Student: The target is a DUF4176 domain-containing protein from Bacillaceae: MVKIEVEKETLLPIGSVVRFKSWEQLVMIYGRKQMDSKTKEEWDYVACYYPIGNISTEYNLFFNHEHVSEIVFTGYINDEEIKLSEDLKR

The starting binder is a nanobody, numbered sequentially along its chain: EVQLVESGGRLVRTGGSLRLSCAASGFTISDYIMGWFRQAPGKEREVVAAIGRDGSSSWHADFVKGRFTISRDNAKNTVYLQMNSLKPEDTAVYYCAAFPPRYDAGPSIYWGQGTQVTVSS

Backbone model:
């Protein structure tokens, strides 16, 4: 039945490499809680396509945490990252 | 109906040149990162080149650098791959792909059906 459930709002650290849905292409997260200036919509993540990278702002990809289907690599976590992640929840 | 249709693949001799075209219909490529991929028999699909939405920046894999050039013509809704100094190891099916800039910009990555390039000795 239901027991202890962890909140799903913790964002992945920058540097994480993920897939979303059934897409084969990997992406690397390099920003969090960012607004797409063209649509004025805020997204959990801004990423670039892996392994090509963020060659320029023309290569941005925006998506939300719920769109992640697989975490291939979790980015570096230290005390500063933990504090920022807590601040971004608000 | 959304489609990417590659053309221009054929048999050529080592050292030859080809220009592949990828025409899009049902959507405009101007908002999309465009790429060329290839898959040889028994191998995994690999990225060959990519180009940003306005064509001002491009990227080429090391194994084709100096030989292949990606380009785009947004007015014609078409992306190209100029292939020079072809080698037998370039033999593959070449695919065009369009990558959305946001999760909700399109349902998925759009893939073409591919065009066969064969380079003979």
């Amino acid at each position: 039945m239901v027991k202890i459930e962890v909140e799903k709002e913790t964002l992945l650290p920058i540097g994480s490499v993920v897939r979303f849905k059934s897409w084969e292409q990997l992406v690397m997260i390099y920003g969090r809680k960012q607004m797409d200036s063209k649509t004025k919509e805020e997204w959990d993540y801004v990423a670039c396509y892996y392994p090509i990278g963020n060659i320029s702002t023309e290569y941005n990809l925006f998506f939300n945490h719920e769109h992640v289907s697989e975490i291939v690599f979790t980015g570096y976590i230290n005390d500063e990252e933990i504090k920022l992640s807590e601040d971004l929840k608000r | 109906e959304v489609q990417l249709v590659e053309s221009g693949g054929r048999l050529v001799r080592t050292g030859g040149s080809l220009r592949l075209s990828c025409a899009a219909s049902g959507f405009t490529i101007s908002d999309y990162i465009m790429g060329w991929f290839r898959q040889a028999p028994g191998k995994e699909r690999e990225v060959v080149a990519a180009i940003g939405r306005d064509g001002s920046s491009s990227w080429h894999a090391d194994f084709v650098k100096g030989r292949f050039t990606i380009s785009r013509d947004n007015a014609k809704n078409t992306v190209y791959l100029q292939m020079n100094s072809l080698k037998p190891e370039d033999t593959a099916v070449y695919y065009c792909a369009a990558f959305p800039p946001r999760y909700d910009a399109g349902p998925s990555i759009y893939w073409g059906q591919g065009t066969q390039v064969t380079v003979s000795s």

What is the site like?

Tutor: The target's strands supply F20, Y49, L61, F62 and F63, and a helix supplies H67. Its loops add W23, E24, Q25, K38, P51, I52, I55, S56, E58, Y59 and N60, so aromatic and aliphatic side chains lie among polar ones. The starting nanobody cannot be placed on the target with confidence. All structures and binding effects here are predicted by computer, not measured in a laboratory.

Student: What happens with S56→N in the binder's CDR2 and P100→M in CDR3?

Tutor: The mutant ranks worse, so the start remains the current lead. Asparagine brings a larger polar group, and methionine replaces a rigid ring with a flexible chain. Neither design has a reliable pose, so contacts cannot explain the result.

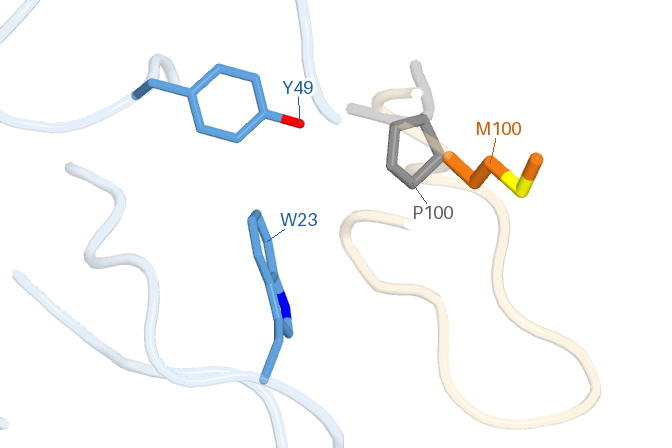
Binder swap P100→M with target W23 and Y49, showing the old side chain in gray, the new one in orange and target residues in blue. In every panel, a dashed line is a polar contact in that particular model; the text goes by what most predictions agree on, which may be fewer bonds.

Student: What about S108→Q in CDR3?

Tutor: It ranks about the same and is not kept. The longer glutamine only grazes target W23, which apparently adds little.

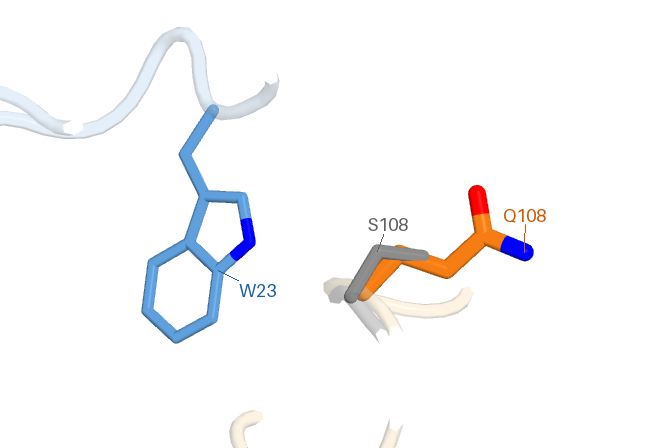
Binder swap S108→Q with target W23.

Student: And I51→Y in CDR2 together with P100→L?

Tutor: That pair is computed to be unfavorable. It adds aromatic bulk to CDR2 and removes proline's backbone constraint from CDR3. With no dependable pose before or after, the cause stays open.

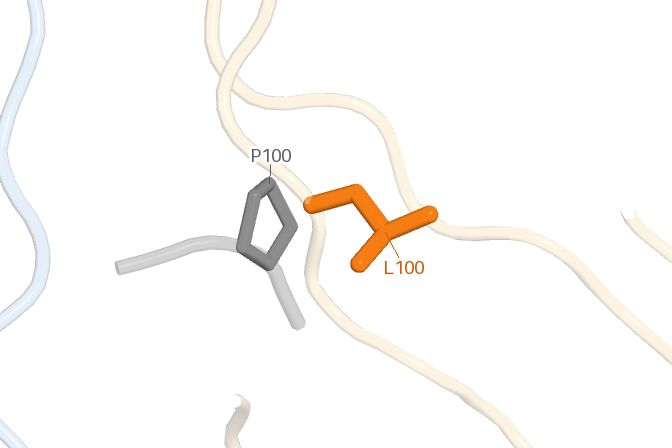
Binder swap P100→L, with the old binder laid onto the new pose and no target residue near enough to draw.

Student: How does R102→I in CDR3 fare?

Tutor: The ranking is essentially unchanged, and arginine stays. Trading a positive charge for a branched hydrocarbon leaves the binder's placement just as unresolved.

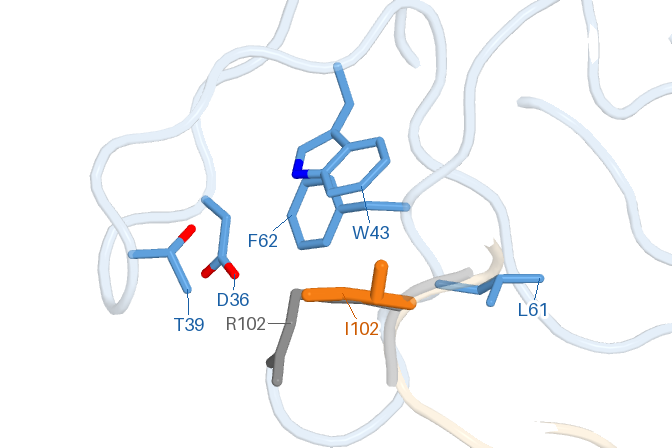
Binder swap R102→I with target D36, T39, W43, L61 and F62.

Student: What does D54→S in CDR2 do?

Tutor: The modelled interaction gets stronger, and this mutant becomes the current lead. There is now a credible pose, in which binder S54 hydrogen-bonds to target E58 through both backbone and side chain. Aspartate would put a negative charge beside that glutamate, so a neutral hydroxyl plausibly replaces repulsion with attraction.

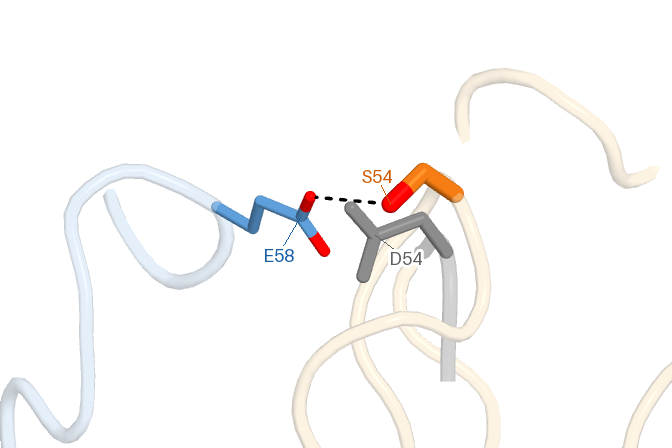
Binder swap D54→S with target E58.

Student: On that background, what about S58→M in CDR2 with P100→V?

Tutor: It ranks far worse, and the pose becomes unreliable. In the current lead, binder S58 just brushes target Y59, while binder P100 rests against target W23 and makes a backbone hydrogen bond to target Y49. Proline has more to lose, which makes its removal the likelier cause, though this pair cannot separate the swaps.

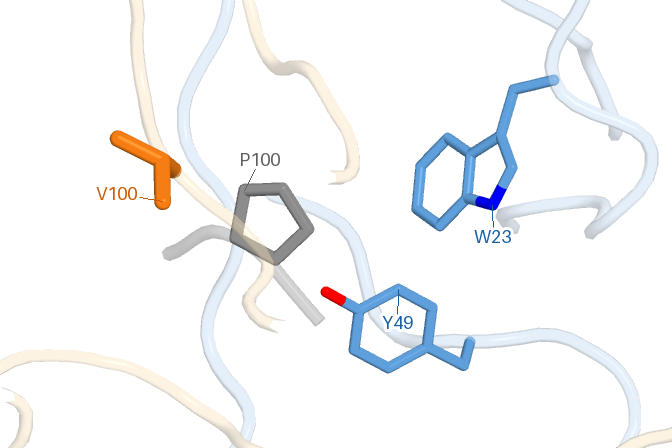
Binder swap P100→V with target W23 and Y49.

Student: How about G52→E in CDR2?

Tutor: This is computed to be strongly unfavorable. Binder G52 has a backbone hydrogen bond to target Y59, whereas the mutant has no trustworthy pose. Glycine takes little room and allows unusual backbone angles. Glutamate may crowd or distort the loop, and it could also repel target E58.

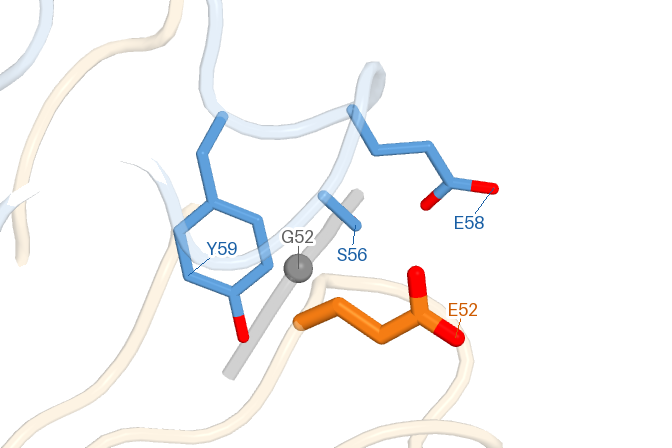
Binder swap G52→E with target S56, E58 and Y59.

Student: And F99→L in CDR3?

Tutor: It ranks far better and becomes the current lead. Phenylalanine lies against target Q25 and Y49, while leucine keeps only Y49. Elsewhere, binder framework residues F37 and V47 gain packing with target Q25 and P51 respectively, and binder A50 meets target I52. Binder R53 loses its packing with target E58, binder S56 its hydrogen bond to E58, and binder Y103 its contact with target F63. The smaller hydrophobic side chain probably lets the body of the nanobody settle closer, outweighing those losses.

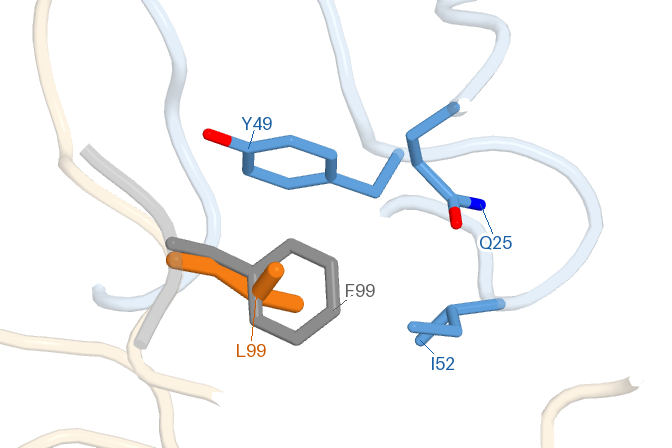
Binder swap F99→L with target Q25, Y49 and I52.

Student: What comes of P100→Y, next door?

Tutor: The modelled interaction gets much weaker. Proline's packing with target W23 and its backbone bond to target Y49 give way to an uncertain pose. This swap stands alone, so it shows that the position itself matters. Since the methionine, leucine and valine mutants also rank lower, albeit with companion swaps, proline's compact ring likely both shapes CDR3 and fits the tryptophan.

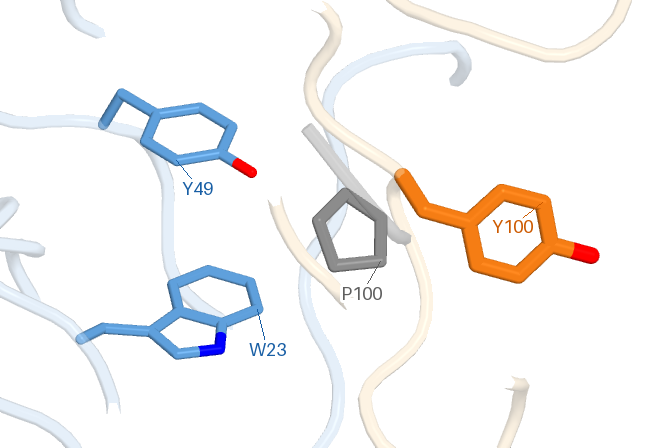
Binder swap P100→Y with target W23 and Y49.

Student: What about I33→L in CDR1 with P107→S in CDR3?

Tutor: Together they are computed to be favorable, and both join the current lead. Binder L33 sits against target Y49 and Y59, as isoleucine does. Binder S107 forms a backbone hydrogen bond to target W23, which proline only skims. Unlike proline, serine has a backbone NH and more freedom to turn, which may help.

The backbones of binder D31 and Y32 also gain hydrogen bonds to target Y59, while binder G52 loses its own. Binder R53 trades a backbone bond to target E58 for packing, and no longer sits close to the like charge of target K38. Either swap could be responsible for the gain.

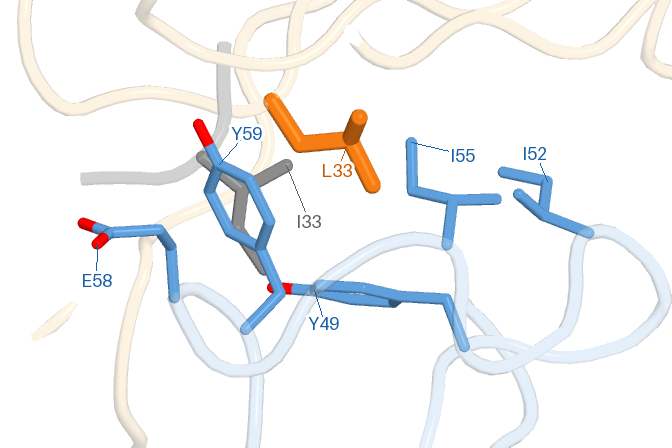
Binder swap I33→L with target Y49, I52, I55, E58 and Y59.

Student: How does D31→Y in CDR1 do?

Tutor: It ranks level with the current lead and is not adopted. The hydrogen bond to target Y59 survives, as it comes from the backbone. Binder W111 gains contact with target E24, without evident benefit.

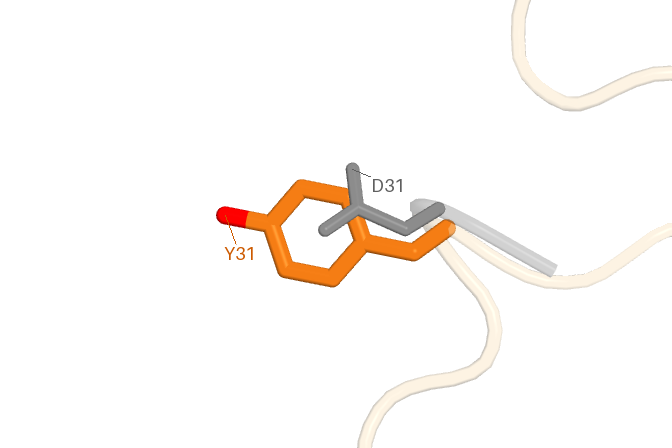
Binder swap D31→Y, with no target residue near enough to draw.

Student: And D31→E at the same position?

Tutor: That is computed to be neutral, so aspartate stays. The longer acid keeps the same backbone bond to target Y59. With an aromatic ring and either acid ranking alike, the side chain seems to matter little here.

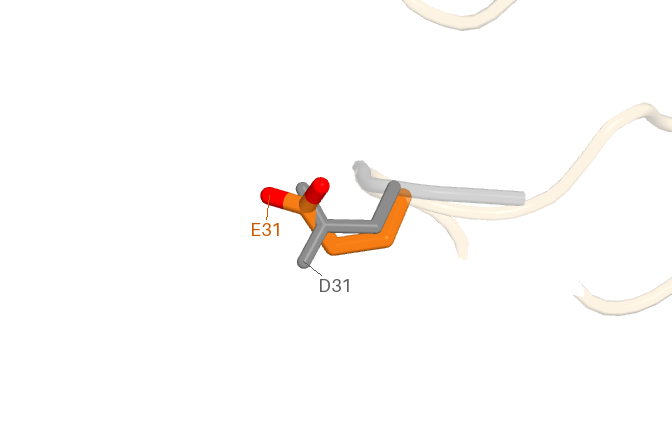
Binder swap D31→E, with no target residue close enough to show.

Student: What does W59→L in the binder's CDR2 do?

Tutor: The modelled interaction hardly changes, and the current lead stands. Tryptophan packs against target I52, while leucine only just reaches target I52 and I55. Binder L33 picks up both of those isoleucines. That may offset the lost packing of binder F37 with target Q25 and binder S57 with target I55, and the lost bond from binder S107 to target W23.

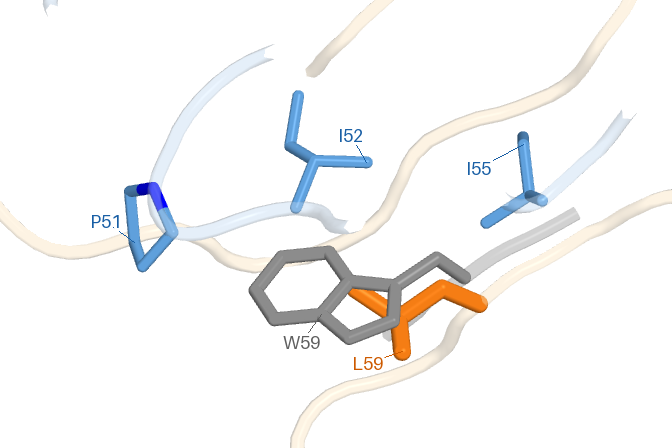
Binder swap W59→L with target P51, I52 and I55.

Student: What happens with L33→I and G52→L together?

Tutor: The mutant ranks worse. Binder I33 keeps target Y59 but loses Y49, and binder L52 presses against target I55, S56 and Y59. Other contacts appear, including a salt bridge from binder R102 to target D36. However, binder D31 and Y32 lose their backbone bonds to target Y59, and binder R53 stops packing with target E58. Filling the space beside glycine may displace more useful contacts, though the swap at 33 could contribute.

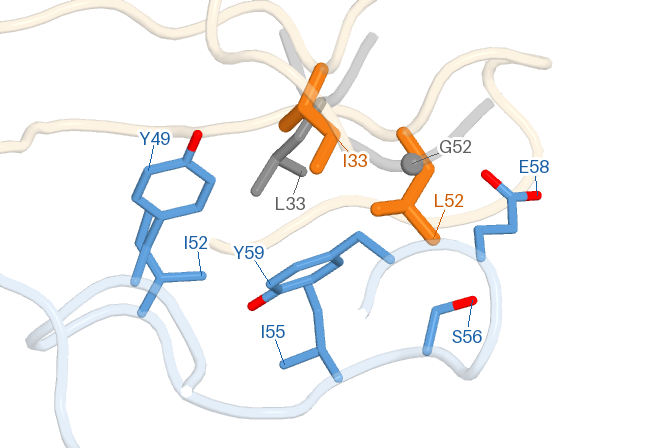
Binder swaps L33→I and G52→L with target Y49, I52, I55, S56, E58 and Y59.

Student: How about Y32→I in CDR1 with G52→W?

Tutor: The modelled interaction gets far weaker. Binder W52 lies across target I55, S56 and Y59, where glycine makes only faint contact. Binder I32 is left merely brushing target Y59, and binder positions 31, 32 and 53 lose their backbone bonds to it, although binder L33 gains one. The swaps are not separated, but every replacement of G52 fits the idea that a side chain there disturbs the fit around that tyrosine.

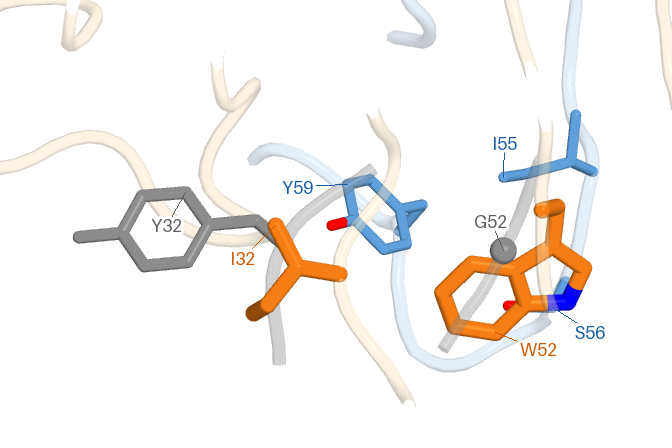
Binder swaps G52→W and Y32→I with target I55, S56 and Y59.

Student: And S107→G in CDR3?

Tutor: The ranking holds steady, and serine is retained. Glycine makes the same backbone hydrogen bond to target W23, which suggests that the serine hydroxyl is dispensable. A salt bridge between binder R102 and target D36 appears, but brings no clear advantage.

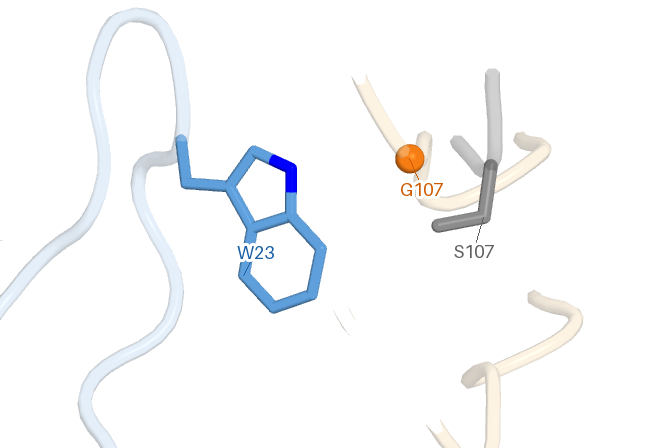
Binder swap S107→G with target W23.

Student: What about Y32→F with P101→R in CDR3?

Tutor: The pair is computed to be unfavorable. Binder F32 has only glancing contact with target Y59, and the backbone bonds to it from binder positions 31 and 32 disappear. Binder R101 packs against Y59 as proline does, but brings a positive charge near target K38. Repulsion, a looser CDR3 or the lost bonds could each play a part.

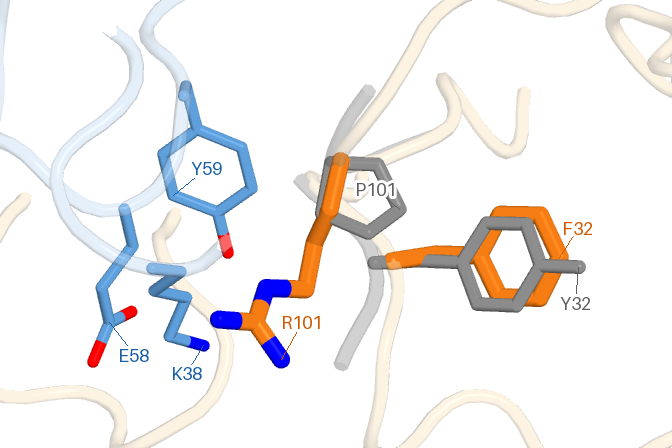
Binder swaps P101→R and Y32→F with target K38, E58 and Y59.

Student: How does the binder fare with W59→Q?

Tutor: It ranks about the same, so tryptophan stays. Glutamine still packs with target I52 and adds a hydrogen bond to its backbone, and binder L33 gains target I52 and I55. Meanwhile binder F37 leaves target Q25, and binder S57 loses its bond to the backbone of target I55. The gains and losses appear to cancel.

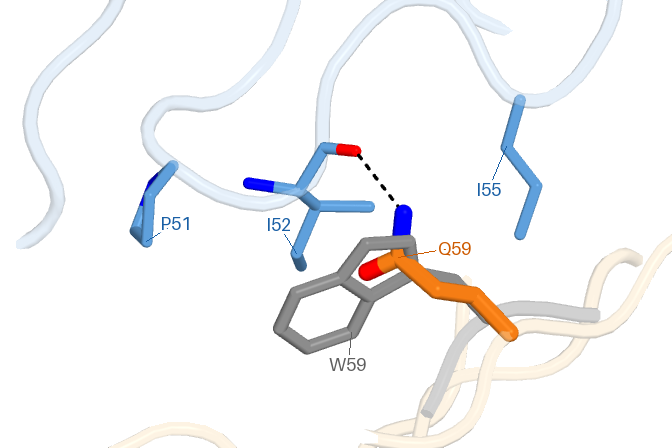
Binder swap W59→Q with target P51, I52 and I55.

Student: Which design ranks best overall?

Tutor: The one carrying I33→L, D54→S, F99→L and P107→S: EVQLVESGGRLVRTGGSLRLSCAASGFTISDYLMGWFRQAPGKEREVVAAIGRSGSSSWHADFVKGRFTISRDNAKNTVYLQMNSLKPEDTAVYYCAALPPRYDAGSSIYWGQGTQVTVSS

It ranks far better than the start, and its interface is predicted with moderate confidence.

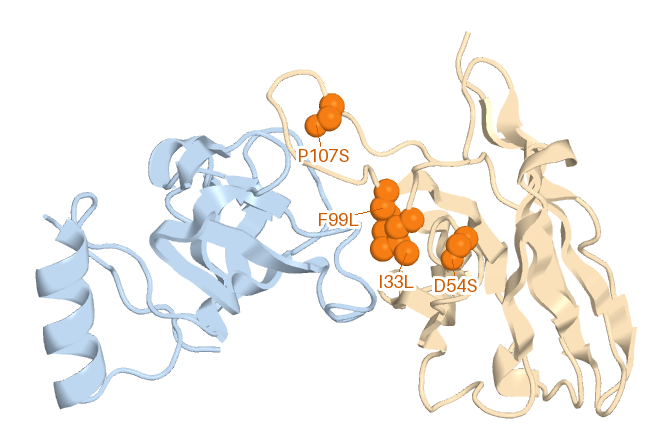
The whole final complex, with the target in pale blue, the binder in pale orange and the side chains that differ from the start as orange spheres.

Student: So what does this target want from a binder?

Tutor: The predictions favor a close fit around target W23, Y49 and Y59. Target Y59 takes backbone hydrogen bonds from binder D31, Y32 and R53, and packing from binder L33 and P101. Target Y49 meets binder L33, L99 and the backbone of P100. Target W23 is covered by binder P100, Y103 and I109, and bonds to the binder's backbone at 107. Beside these, binder V47, A50 and W59 supply hydrophobic surface for the patch at target P51 and I52.

On the binder, the best-supported choices are leucine over phenylalanine at 99, proline at 100, glycine at 52, and serine over aspartate at 54. Leucine at 33 and serine at 107 are favored as a pair, with glycine serving equally at 107. Position 31 tolerates tyrosine or glutamate, and 59 tolerates leucine or glutamine.

The predictions argue against replacing binder G52 or P100, against an acid near target E58 and, less certainly, against more positive charge near target K38. Added contacts alone are a poor guide, since the mutants that lose the backbone bonds from binder positions 31 and 32 to target Y59 rank worse even when they gain packing elsewhere.